# Nanobody substitutions against a Campylobacter periplasmic protein

The target was a periplasmic protein from Campylobacter, or possibly one domain of it.

Target sequence: MRKILIFCALGALALGAQNACEEYVKQSKIYLNELYETKSKQLKDDPQAFRLFELKFSELQKAQEGQAALIIQSGDEKFCERESAKIKSMLDEMRAEKAQK

Starting nanobody (VHH), numbered sequentially along the chain: EVQLVESGGGVVQPGGSLRLSCAASGFTLSNYNLYWYRQAAGIERELIASILSDGSIFYVDSVKGRFTISRDNSENTMYLQMNSLRAEDTGLYYCAKAPAGLWFLNPSLLDILIVWGQGTLVTVSS

All structures and binding changes described here were predicted by computation, and none was observed experimentally.

## 1. N31E

Binder N31, in CDR1, hydrogen-bonded to target S89. Compared with the starting design, N31E was predicted to reduce affinity sharply. The variant could not be placed reliably on the target, and the starting design remained the incumbent. Glutamate may have lost the hydrogen bond while bringing a negative charge near target E93.

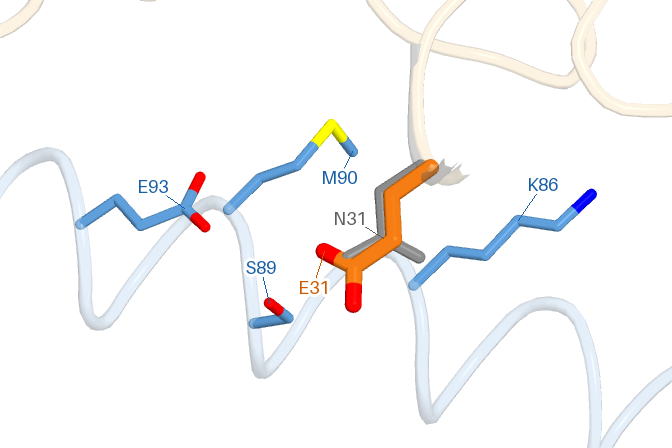
N31E laid onto the starting pose, with the old side chain gray, the new one orange and target K86, S89, M90 and E93 blue. These views use one predicted model apiece and draw its polar contacts as dashes; the discussion ignores those that don't recur across predictions.

## 2. D111S/I112E

In CDR3, binder D111 lay against target K56 and formed a salt bridge with it, while binder I112 touched target F53, K56 and F57. The prediction marked D111S/I112E as probably a far worse binder. No dependable pose emerged. Losing the salt bridge or putting a charge beside aromatic rings could each have been responsible.

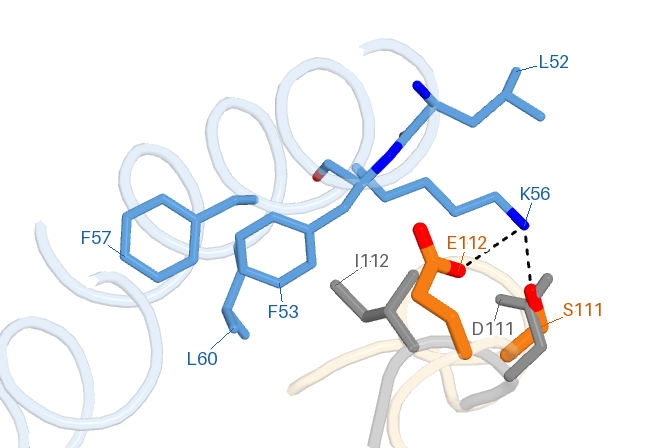
D111S/I112E with target L52, F53, K56, F57 and L60.

## 3. W103P/F104L/L105V

Binder W103, in CDR3, touched target F79 and E83 and made a backbone hydrogen bond to target Y24. Binder F104 sat among target S28, L32, L60, A63, Q64 and Q67, and binder L105 grazed target L60. The predicted effect of W103P/F104L/L105V was stronger binding, and the variant became the incumbent.

The new P103 rested against target A63, Q64 and Q67, L104 only brushed target L60, and V105 met target A63. Binder N106 gained a hydrogen bond to target E59, while binder D111 stopped packing against target K56. Smaller side chains and a rigid proline may have reseated the loop, but no single substitution could be credited.

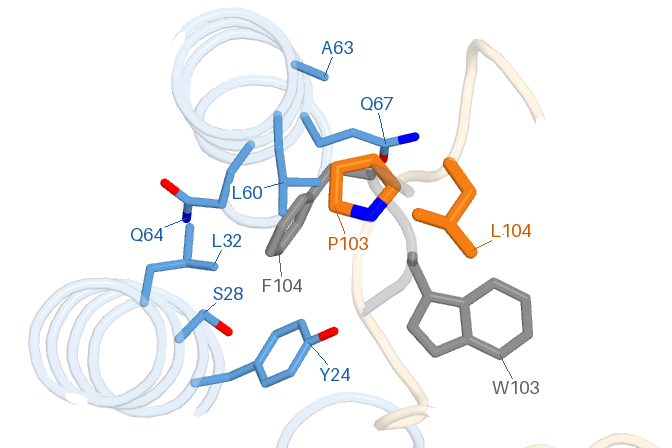
W103P and F104L with target Y24, S28, L32, L60, A63, Q64 and Q67.

## 4. L29I

Binder L29, in CDR1, had no persistent contact with the target. With L29I, the complex was expected to form less readily, so the incumbent stayed. Isoleucine made no lasting contact either. Binder L102 and D111 gained packing against target S28 and K56, respectively, and binder P103 left target A63. These distant shifts did not clearly explain the result.

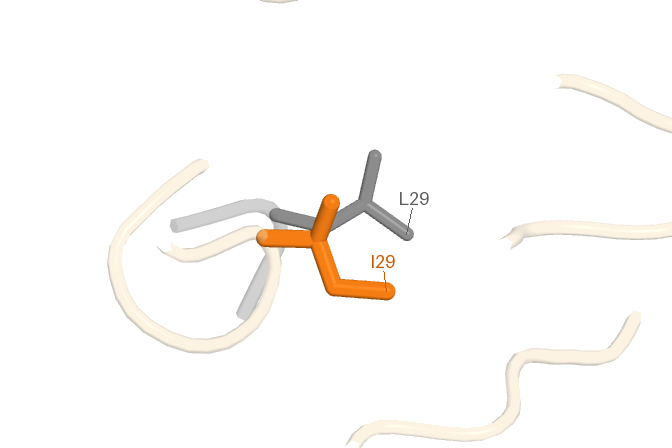
L29I, with no target residue near enough to draw.

## 5. F27L/Y32R/L109Y

In CDR1, binder F27 lay against target E93, and binder Y32 hydrogen-bonded to that glutamate and touched target M90. In CDR3, L109 contacted target K56, E59 and L60. Relative to the incumbent, F27L/Y32R/L109Y was predicted to lower affinity greatly. Its placement was uncertain, so the loss of the CDR1 rings could not be separated from possible crowding at position 109.

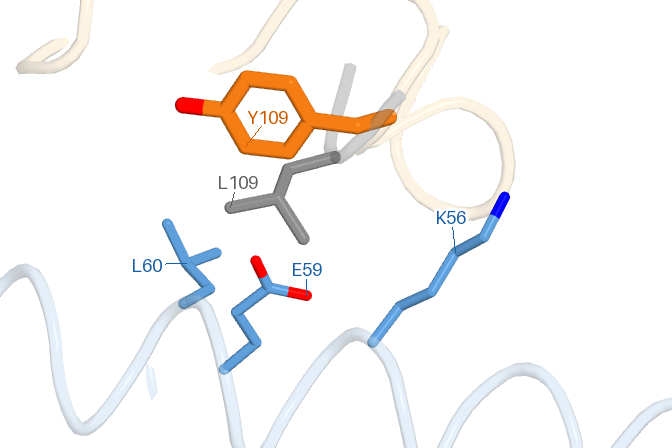
L109Y laid onto the incumbent's pose, with target K56, E59 and L60.

## 6. S53Y

Binder S53, in CDR2, hydrogen-bonded to target K86. Modelling classed S53Y as probably a much poorer binder. No convincing complex was found, perhaps because the ring was too bulky for a site that had held a small polar group.

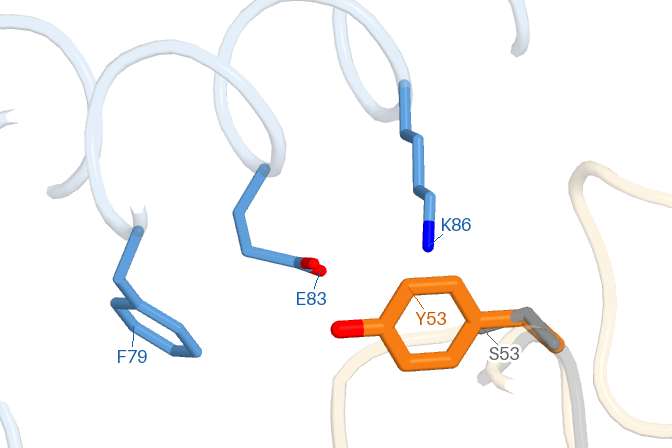
S53Y laid onto the incumbent's pose, with target F79, E83 and K86.

## 7. N106P

Binder N106, in CDR3, hydrogen-bonded to target E59. The expected effect of N106P was tighter binding, and the substitution was carried forward.

Proline traded that bond for packing against target A63, which binder P103 and V105 gave up. Binder L102 now reached target S28, binder P103 reached target Y24, and framework V2 gained a backbone hydrogen bond to target E97. Proline restricts the backbone and may have held CDR3 in a shape suited to the target's helices.

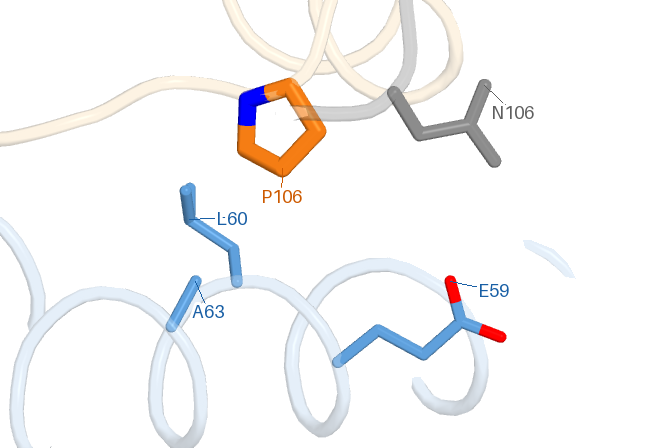
N106P with target E59, L60 and A63.

## 8. Y32F/S53F/L102M

Binder Y32 touched target M90 and hydrogen-bonded to target E93, and binder S53 bonded to target K86. In CDR3, L102 rested on target S28 and Y31. With Y32F/S53F/L102M, the complex was predicted to form far less readily. No trustworthy pose resulted. Both phenylalanines removed hydrogen-bonding hydroxyls, a plausible cost, although the methionine may also have contributed.

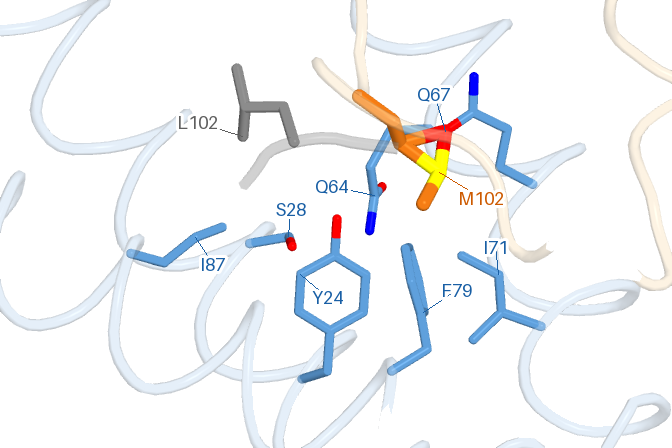
L102M with target Y24, S28, Q64, Q67, I71, F79 and I87.

## 9. P106V

Binder P106 sat against target A63. Compared with the incumbent, P106V was predicted to reduce affinity substantially. Valine kept no stable target contact, although binder D111 regained packing against target K56. Since valine is also small and nonpolar, the result suggested that proline's ring and backbone constraint mattered more than hydrophobicity.

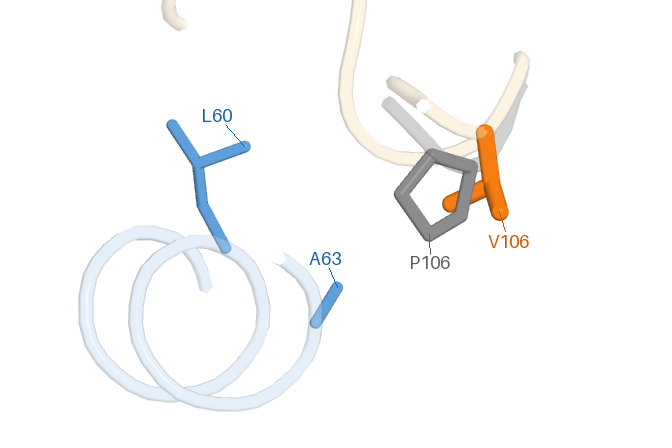
P106V with target L60 and A63.

## 10. S53M/L109Q/I112D

Binder S53 hydrogen-bonded to target K86, while binder L109 and I112 together covered target F53, K56, F57, E59 and L60. S53M/L109Q/I112D was computed to be, in all likelihood, a far worse binder. The model did not settle on a binding mode. Polar replacements probably suited that largely hydrophobic patch poorly, though the serine hydroxyl was lost at the same time.

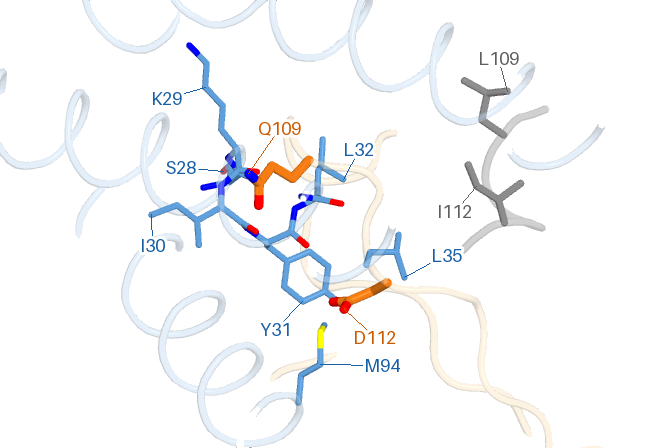
L109Q and I112D laid onto the incumbent's pose, with target residues including S28, Y31, L32 and L35.

## 11. I112F

Binder I112 nestled against target F53, K56, F57 and L60. The modelled effect of I112F was much weaker binding. Phenylalanine touched target L43, L52 and F53 and made a backbone hydrogen bond to target K39.

Nearby CDR3 residues gained packing, but binder P103 left target Y24, and framework E1 and V2 lost their backbone hydrogen bonds to target Q100 and E97. Accommodating the ring may have shifted the whole binder.

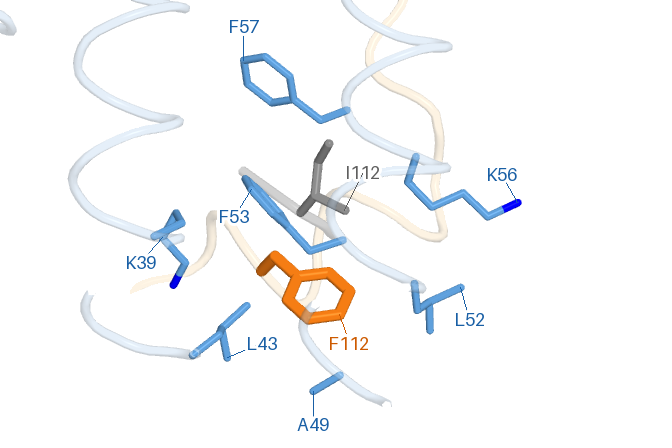
I112F with target K39, L43, L52, F53, K56 and F57.

## 12. Y32R/D111S

Binder Y32 contacted target M90 and E93, and binder D111 formed a salt bridge with target K56. With Y32R/D111S, the complex was expected to form much less readily. Its geometry was left unresolved. Arginine could in principle pair with target E93, but that apparently did not make up for removing both an aromatic ring and a salt bridge.

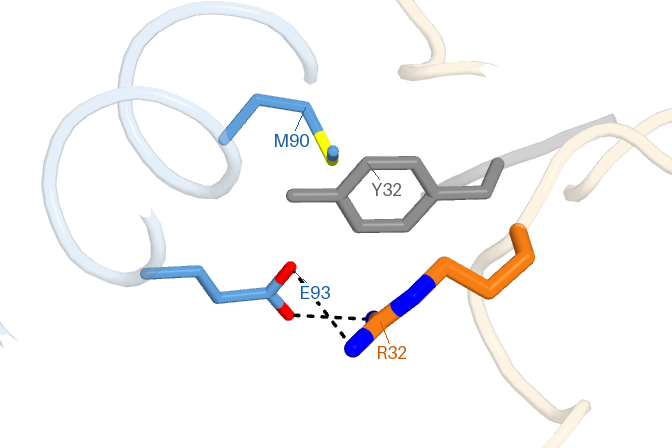
Y32R with target M90 and E93.

## 13. S53D/A100G

Binder S53 hydrogen-bonded to target K86, and A100 in CDR3 lightly touched target K86 and M90. Compared with the incumbent, S53D/A100G was predicted to enhance affinity, and both substitutions were kept.

The new D53 formed a salt bridge with target K86, despite lying near the like-charged target E83. Binder G100 skimmed target I87 and M90, and binder N31 gained packing against target M90. The charge pair may have outweighed the repulsion, or glycine may have let the loops settle closer; neither substitution was tested alone.

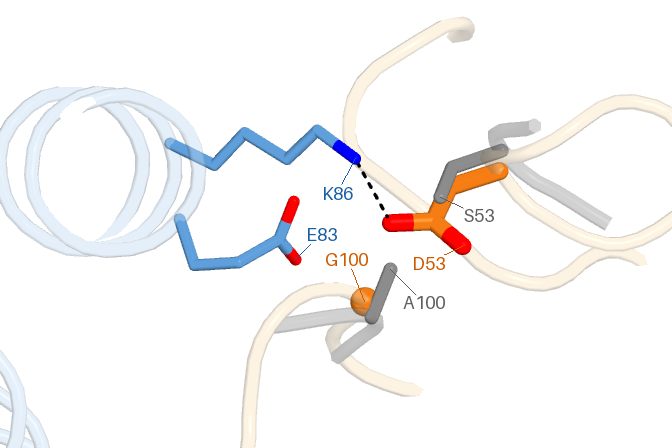
S53D/A100G with target E83 and K86.

## 14. N31E

Binder N31 now lay against target K86 and M90 as well as hydrogen-bonding to target S89. In this background, the prediction labelled N31E as probably a far weaker binder. As in the starting design, no reliable pose was obtained. The site seemed to prefer a short, neutral amide, even with a target lysine close by.

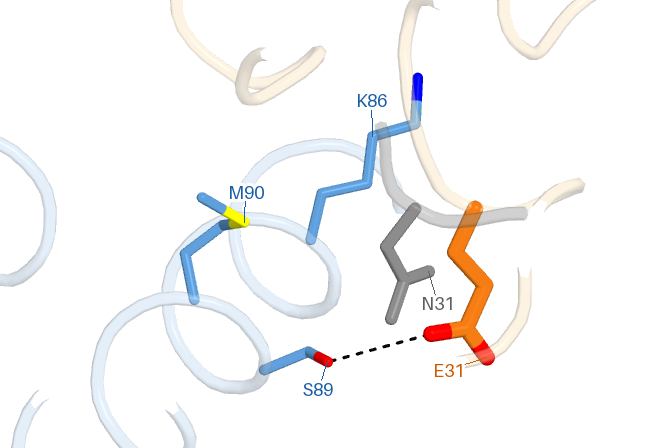
N31E with target K86, S89 and M90.

## 15. G26R

Binder G26, in CDR1, made only glancing contact with target E93. The predicted effect of G26R was neither stronger nor weaker binding, and the incumbent was retained. Arginine lay along target E97 and formed a salt bridge with it, but framework E1 and V2 lost their hold on target Q100 and E97. The gain and the losses may have roughly cancelled.

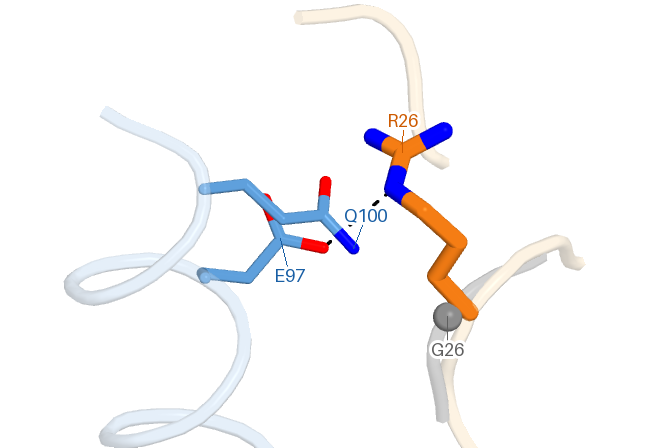
G26R with target E97 and Q100.

## 16. G101R/D111W

In CDR3, binder G101 made a backbone hydrogen bond to target Y24, and binder D111 paired with target K56. With G101R/D111W, the complex was predicted to form far less readily.

The new R101 made its backbone bond to target K86 instead, and W111 scarcely reached target K56. Binder P103 gained contact with target F79 and E83, and framework Q3 met target E97 as binder E1 and V2 lost their contacts. Either bulky residue may have displaced the loop, and the salt bridge was also gone.

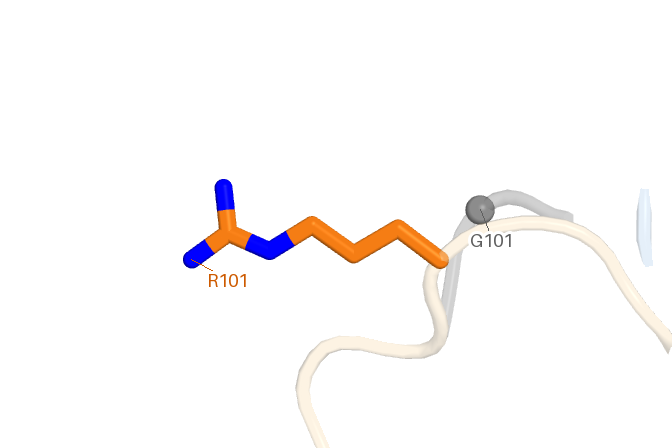
G101R with the incumbent laid onto the variant's pose and no target residue near enough to draw.

## 17. T28R/G100D

Binder T28, in CDR1, hydrogen-bonded to target E93 through both backbone and side chain, while binder G100 grazed target I87 and M90. Relative to the incumbent, T28R/G100D was predicted to cut affinity severely. The variant could not be positioned with confidence. Arginine may have disrupted threonine's short-range bonding, or aspartate may have fitted badly beside nonpolar residues.

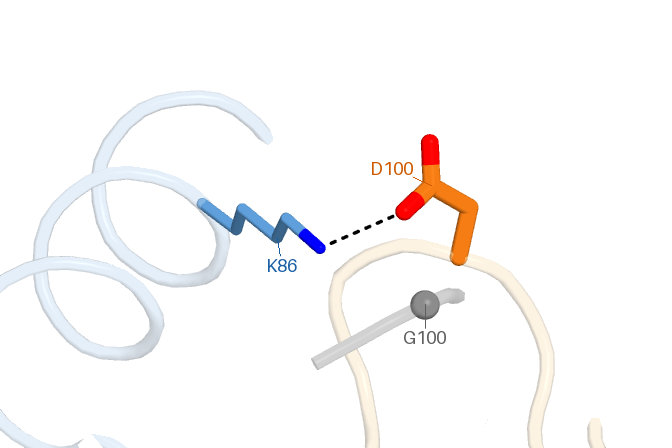
G100D with target K86.

## 18. L113F

Binder L113, in CDR3, rested on target L60. Modelling identified L113F as probably a much worse binder, and it was not kept.

The ring reached target L35, K39, F53 and F57. Binder S108 gained a backbone hydrogen bond to target K56, and binder P103 met target F79. However, binder P99, L102 and P103 lost packing against target M90, S28 and Q64, respectively. As with I112F, a larger side chain seemed to make local contacts at the expense of the fit elsewhere.

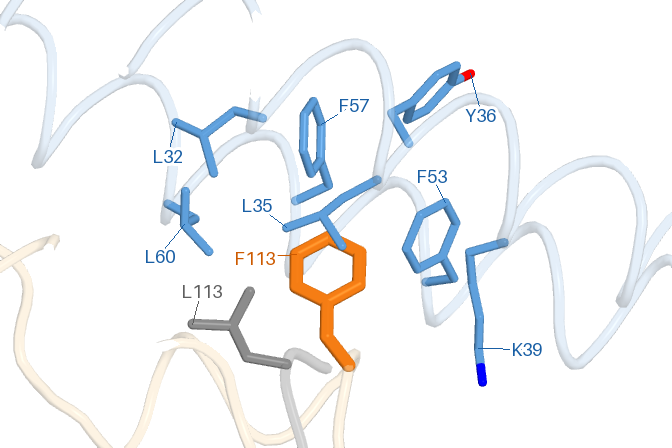
L113F with target L32, L35, Y36, K39, F53, F57 and L60.

## Final design and target preferences

The best design was variant 13, which carried S53D/A100G/W103P/F104L/L105V/N106P. It was predicted to bind far better than the starting nanobody, and its interface was modelled with confidence.

Final sequence: EVQLVESGGGVVQPGGSLRLSCAASGFTLSNYNLYWYRQAAGIERELIASILDDGSIFYVDSVKGRFTISRDNSENTMYLQMNSLRAEDTGLYYCAKAPGGLPLVPPSLLDILIVWGQGTLVTVSS

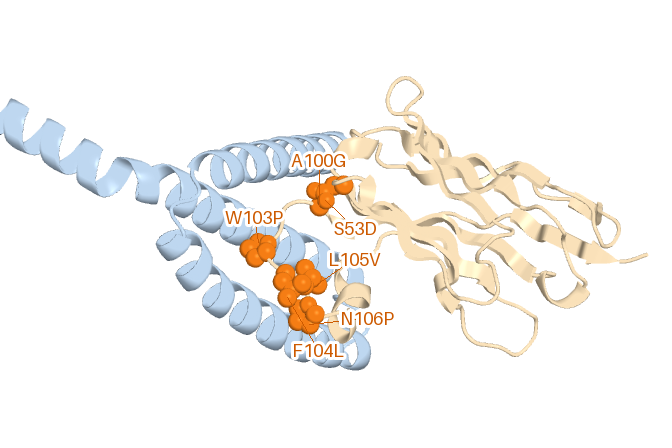
The final complex, with the target pale blue, the binder pale orange and side chains that differ from the start as orange spheres.

The predictions favored a compact, mostly nonpolar CDR3 lying across the target's helices. Binder P99 and L102 covered target Y31, and the backbone of binder G101 bonded to target Y24. Prolines suited binder position 103, against target Y24, Q64, Q67 and I71, and position 106, against target A63. The evidence was clearest at 106, where proline outperformed both asparagine and valine in single substitutions. Aliphatic binder L109, I112 and L113 covered the patch around target F53, F57 and L60, with acidic binder D111 pairing with target K56 at its edge.

In the other loops, the predictions favored short polar side chains and the existing aromatic rings. Binder F27, T28 and Y32 gathered around target E93, neutral binder N31 bonded to target S89, and aspartate at binder position 53 paired with target K86.

They disfavored glutamate at binder position 31, tyrosine at 53, phenylalanine at 112 or 113 and, less strongly, isoleucine at 29. Variants that put an acid at 112 or replaced binder Y32, L109 or D111 also fared badly, though always alongside other substitutions. Overall, the predictions favored keeping both CDR1 and CDR3 seated over enlarging a side chain to reach new contacts.